# Reading a minibinder interface on ribosome-binding factor A

A histidine sits in a loop at the heart of this site, between charged strands and a helix rich in hydrophobic side chains. It belongs to the target, ribosome-binding factor A from Gammaproteobacteria, and the binder facing it is a helical protein of 80 residues. All structures and binding effects here, however plausible, are computed predictions rather than measurements.

Target sequence: MGNDFSINSRVESKIHRIISETIIHDIKDPRLRNVSINEVKLSSDLGHAKIYCSSLNSSLGTSTELINLISKASGIFKKNIGKRVSLKKIPQLKFIFDEHEQYANQLTVLIDSAIENDSKK

Starting binder, the initial running best: SEEREERRLEAEELIEDRPESEVLIARMEAAIADPGVSPRNRKAVEVLLPEVKKLLAKGDPSSFRKIRYAKKYFLRVIAQ

Co-folded model of the target and the binder:
């Protein structure tokens, strides 16, 4: 129990925590201190990791600016991952702007409005 | 190069995302047809289904990220 899926999920959770802690403790650029790491998705061979992130500060609204800034720190993230996770190789990191929270709010509003309108009929 | 490898890996993920999205659509269509689904939940799925189809038609990585959120919504509202 917990062999195949649990191992990948545990590694993803550790990487998620390590990157989040690295942002708080090791990243000096104040614009990156407000970055939220929303999801880590490892490739099946564990060689690549997609890191979905967003900014808590709306002033960093462009995905290009956020991704450029956080990608410059890939070396620090990989170093901390290598210290704290037992992997044969450190995954290559790709940071991706996550529209999840904004989309979630938009979707909820859309569905709630449709249900409300239908009940009034 | 690293760019070529990155594109290959992105394509591999899209290969998985597309059939997973098609299964989701089939489950949503089945939920709409299921008399055991509450009218409220049926309406929610009826609104959600065309959004998922639109995103699948775009088929880019951002759209698949949104489809994965729509899947979580569907599972929580309809099945738990």

## Binder helix 3 and the histidine loop

The first design changes K to N at position 66 and Y to W at position 69. In the binder, K66 rests against target Y103, and Y69 against target H100 and A104. The pair is predicted to be neutral and is not kept. N66 still meets Y103 and hydrogen-bonds to H100, while W69 covers target A104 and L107, so gains and losses may cancel.

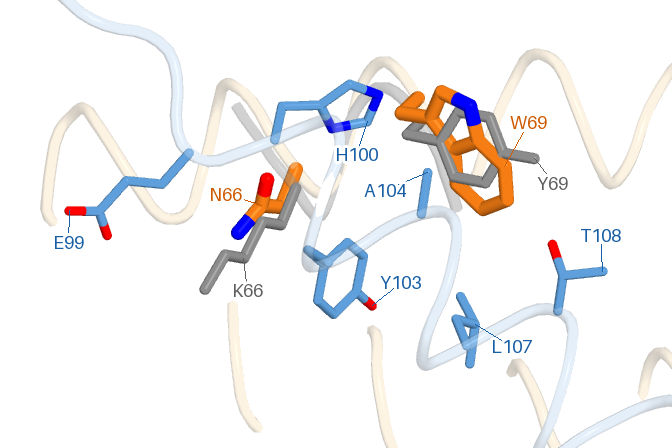
K to N at position 66 and Y to W at position 69 near target H100, Y103 and L107, with old side chains gray, new ones orange and target residues blue. In every panel, a dashed line is a polar contact in that particular model; only those that persist from model to model count as bonds in the text.

Next come E to Q at position 10 and R to P at position 65. Binder E10 only grazes target K50, whereas R65 forms salt bridges with target E39 and D98 and lies against Y52 and H100. Predicted affinity falls, and no reliable binding geometry emerges. Proline cannot make those bridges and may distort the helix.

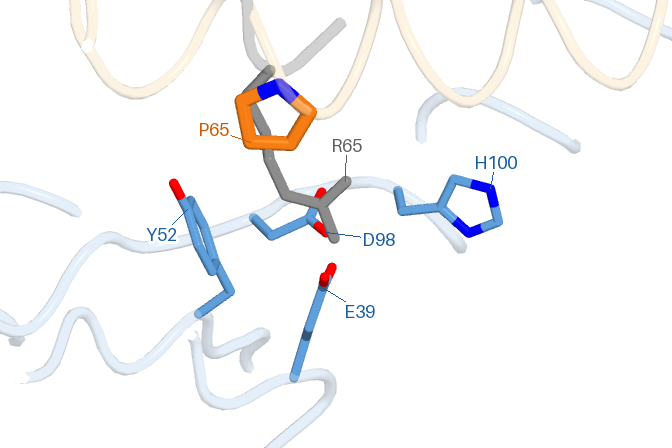
R to P at position 65, beside target E39, Y52, D98 and H100.

## The target's helix and strands

Another design pairs V to P at position 47 with K to W at position 66. Binder V47 touches target L110 and I111, and K66 touches target Y103. This variant is predicted to bind more weakly. Its contacts are uncertain; proline within helix 2 is a plausible cause, as is the bulky tryptophan.

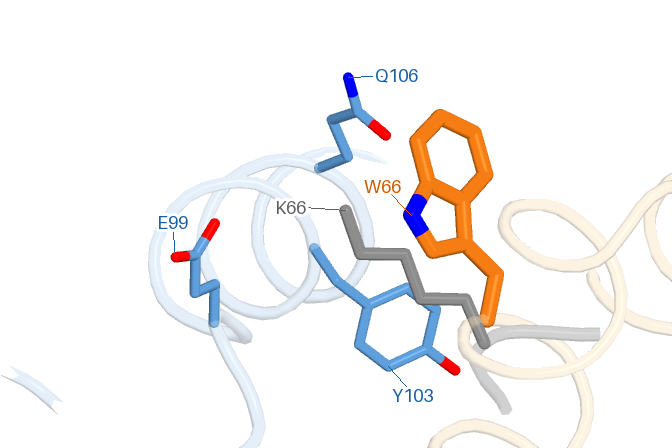
K to W at position 66, near target E99, Y103 and Q106.

L to Y at position 9 replaces a leucine lying on target H48, while R to V at position 65 replaces the arginine bridging target E39 and D98. Predicted affinity decreases. The complex cannot be modelled dependably, but losing the positive charge could explain the result, and tyrosine may also fit poorly.

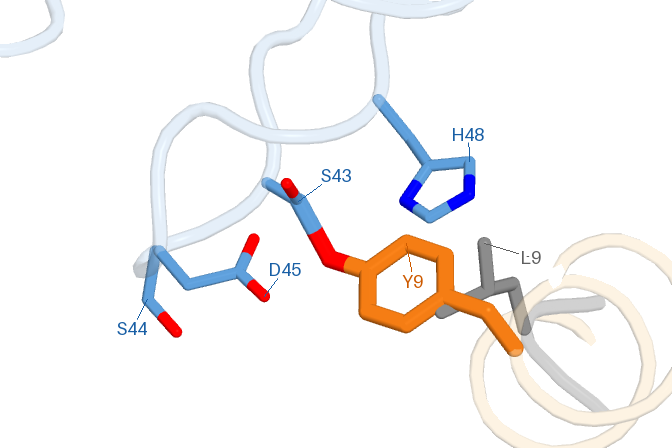
L to Y at position 9, near target S44, D45 and H48.

On helix 2, R to W at position 40 accompanies K to Y at position 43. Both original residues touch target I115, and the lysine also reaches A114 and D118. The combination is predicted to be harmful. The rings have no certain placement, and may suit this partly acidic patch less well than flexible, positive side chains.

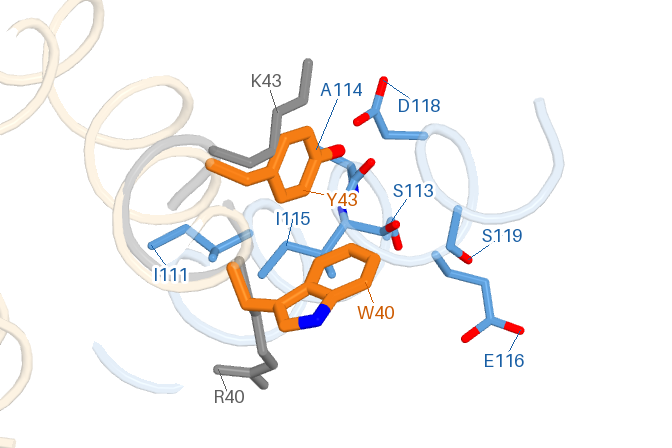
R to W at position 40 and K to Y at position 43, laid onto the earlier design's pose near target I115 and D118.

Now consider V to I at position 47 with K to E at position 66. The valine contacts target L110 and I111, and the lysine contacts target Y103. Predicted affinity rises, making this the running best. Binder I47 touches target I111, while E66 keeps the Y103 contact and hydrogen-bonds to target H100. Binder S62 gains a hydrogen bond to H100 too, although binder E5 and K43 lose some packing. Better engagement of the histidine is a likely reason, but neither mutation is tested alone.

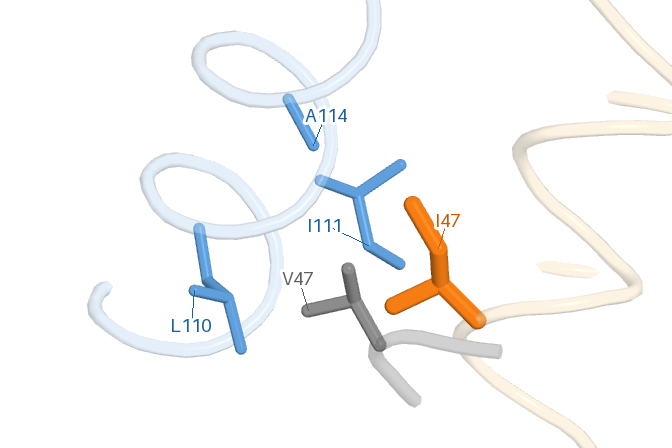
V to I at position 47, facing target L110, I111 and A114.

## Polar contacts around target E39 and H100

The next design carries E to M at position 51 and R to V at position 68. Binder E51 merely brushes target Y103, and R68 forms a salt bridge with target E39. Predicted affinity falls sharply. New contacts cannot be assigned, though valine's inability to pair with E39 may contribute.

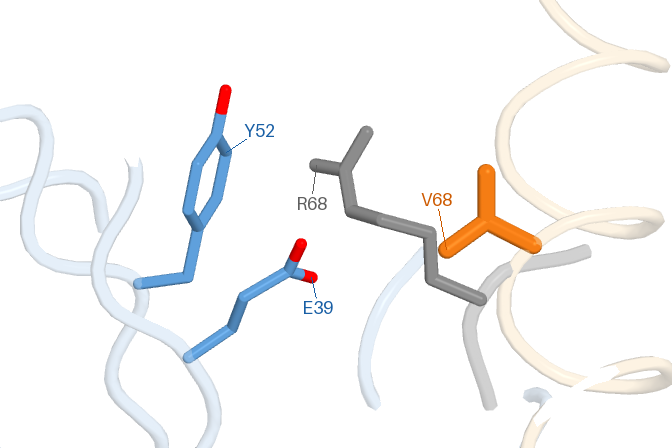
R to V at position 68, beside target E39 and Y52.

D to E at position 17 lengthens a side chain just within reach of target K41, and E to N at position 66 shortens one bonded to target H100. Together they are predicted to be deleterious. The geometry is unresolved. Asparagine can bond to H100, as the first design shows, so glutamate's charge or reach may matter, or position 17 may be responsible.

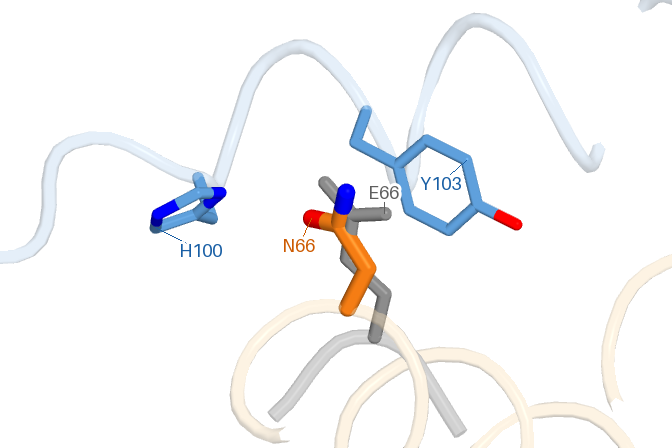
E to N at position 66, beside target H100 and Y103.

Take E to W at position 16 with R to F at position 65. Binder E16 skims target K41, L42 and S44, while R65 pairs with target E39 and D98. The design is predicted to bind much more weakly, with no trustworthy pose. Like proline and valine, phenylalanine lacks the charge that this acidic spot appears to favor.

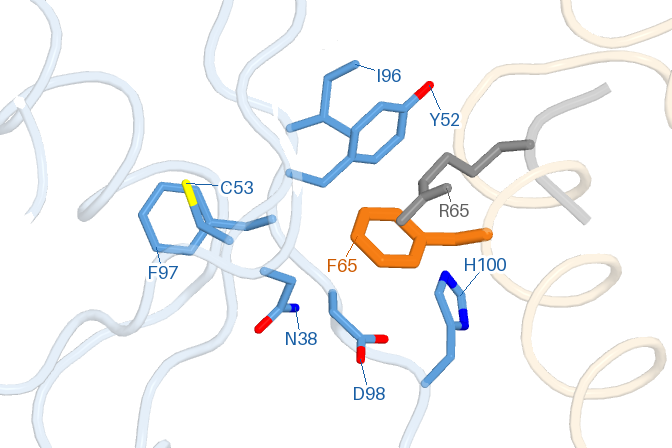
R to F at position 65, near target Y52, D98 and H100.

S to E at position 62 and E to F at position 66 each replace a hydrogen-bond partner of target H100. Predicted affinity decreases steeply. Disrupted bonding around the histidine is a reasonable inference, although the new arrangement is unclear.

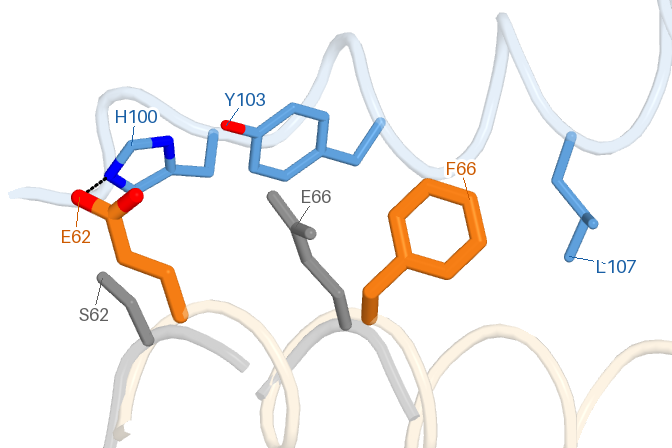
S to E at position 62 and E to F at position 66, near target H100, Y103 and L107.

E to F at position 66 is then made alone, replacing the glutamate that contacts target H100 and Y103. It is predicted to be strongly harmful, so a large loss does not require the change at position 62. No firm pose results, but the ring cannot reproduce glutamate's hydrogen bond and may crowd the site.

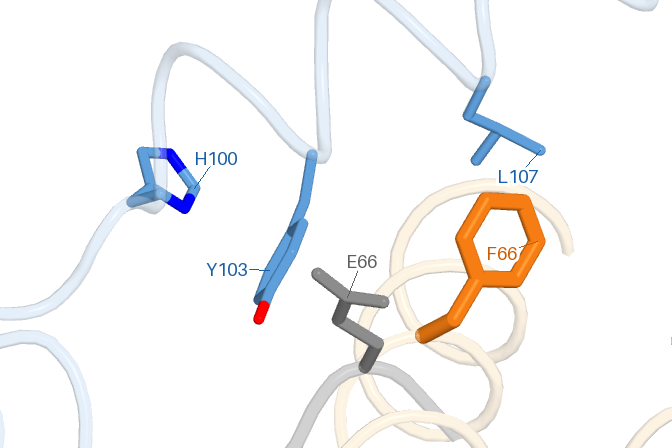
E to F at position 66, near target H100, Y103 and L107.

Another design combines A to I at position 44 with E to R at position 66. Binder A44 lightly touches target I111 and I115, and E66 bonds to target H100. Predicted affinity falls. With the contacts undetermined, either crowding by isoleucine or a long, positive side chain beside the histidine could be the cause.

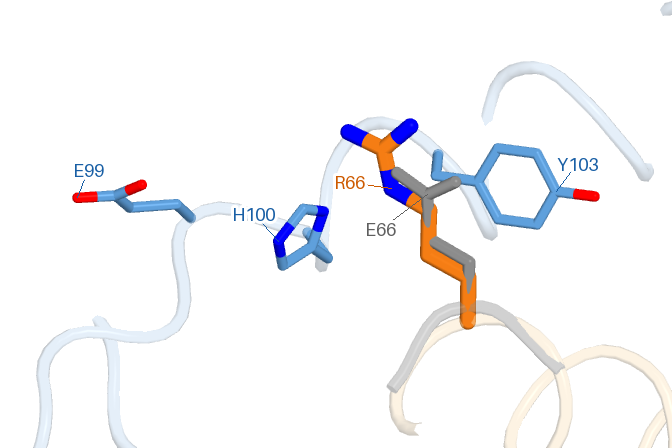
E to R at position 66, laid onto the earlier design's pose near target E99, H100 and Y103.

## Binder helices 1 and 3

E to Q at position 13 comes with Y to R at position 69. Binder E13 makes a salt bridge to target K50 and a hydrogen bond to Y52. Binder Y69 bonds to target D98 and nestles against H100, E101 and A104. The pair is predicted to be highly deleterious. No dependable structure is available, but removing both a charge pair and a well-seated ring could account for the loss.

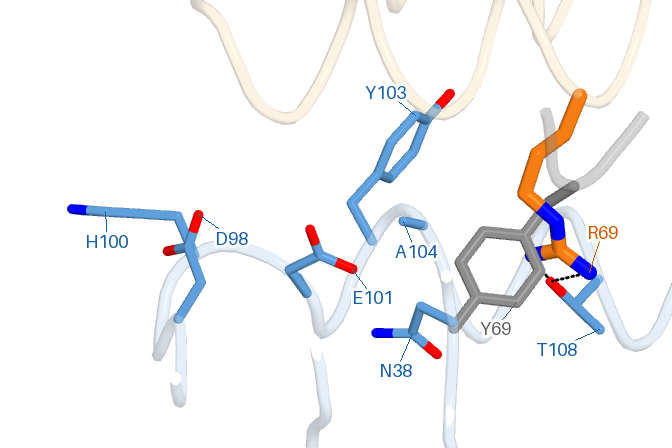
Y to R at position 69, among target D98, H100, E101 and A104.

P to R at position 19 alters a helix 1 residue with no lasting target contact. The design is predicted to bind more tightly and becomes the running best. Contacts do not explain this: R19 has no steady partner either, binder E13 loses its bond to target Y52, and binder E5 and R68 approach like charges on target D45 and K41. Removing proline may stabilize the helix.

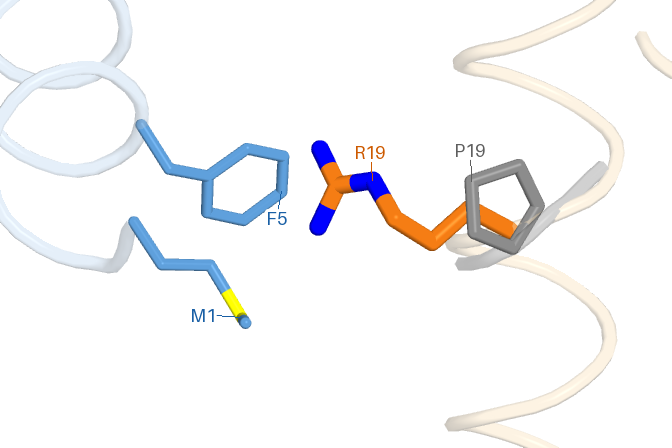
P to R at position 19, with target M1 and F5.

On helix 3, R to E at position 65 joins Y to N at position 69. The arginine pairs with target E39 and D98, and the tyrosine now hydrogen-bonds to target N38 and D98. Predicted affinity decreases greatly. Although the pose is uncertain, glutamate probably repels the target's acids, and asparagine offers less packing surface than tyrosine.

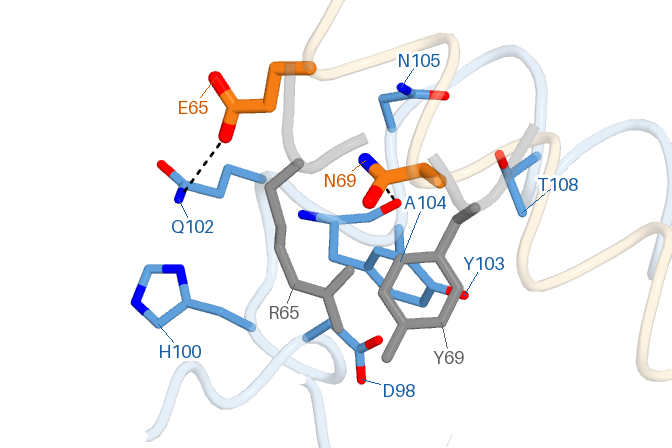
R to E at position 65 and Y to N at position 69, near target D98, H100 and A104.

## Binder helix 2 along the target helix

K to R at position 43 is combined with I to V at position 47. Binder K43 touches target I115 and forms a salt bridge with D118, while I47 touches target I111. Predicted affinity increases, and both mutations are kept. R43 preserves the lysine's contacts, and V47 meets target L110, I111 and A114. Binder L55 gains contact with target Y103, while binder R40 loses a salt bridge to target D112. The helices may fit together better, though the credit cannot be divided.

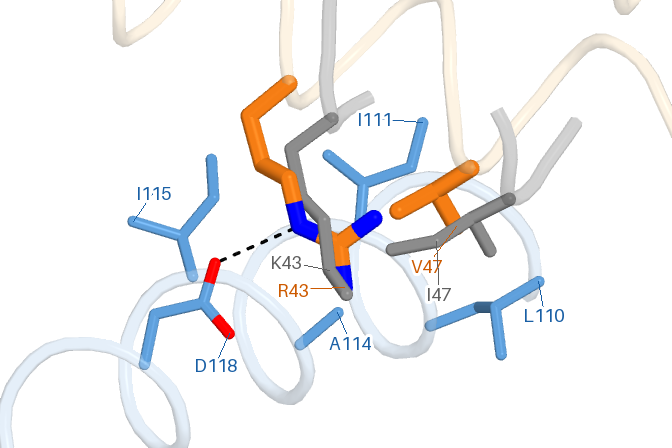
K to R at position 43 and I to V at position 47, along target L110, I111, A114, I115 and D118.

This design is the overall best and is predicted to bind far more tightly than the start. It carries R19, R43 and E66, with position 47 back at valine. In its model, binder R19 joins E16 and E20 against target F5.

Final sequence: SEEREERRLEAEELIEDRRESEVLIARMEAAIADPGVSPRNRRAVEVLLPEVKKLLAKGDPSSFREIRYAKKYFLRVIAQ

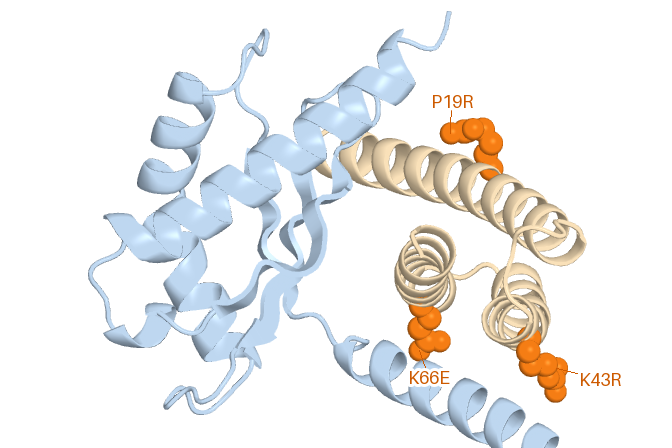
The whole final complex, with the target pale blue, the binder pale orange and side chains that differ from the start as orange spheres.

## What this target wants

The predictions favor a polar center on binder helix 3: arginine at 65 for target E39 and D98, arginine at 68 for E39, and serine at 62 and glutamate at 66 for target H100. An aromatic ring suits position 69. On helix 2, they favor aliphatic side chains at 47 and 48 against target L107, L110 and I111, and a long, positive one at 43 near target D118. Helix 1 supplies leucine at 9 for target H48 and glutamate at 13 for target K50.

They disfavor proline within these helices, loss of positive charge at 65 or 68, aromatic rings at 40 and 43 together, and bulky rings at 66. Most of these preferences rest on paired mutations; only the predicted cost of phenylalanine at 66 and the predicted benefit of arginine over proline at 19 are isolated.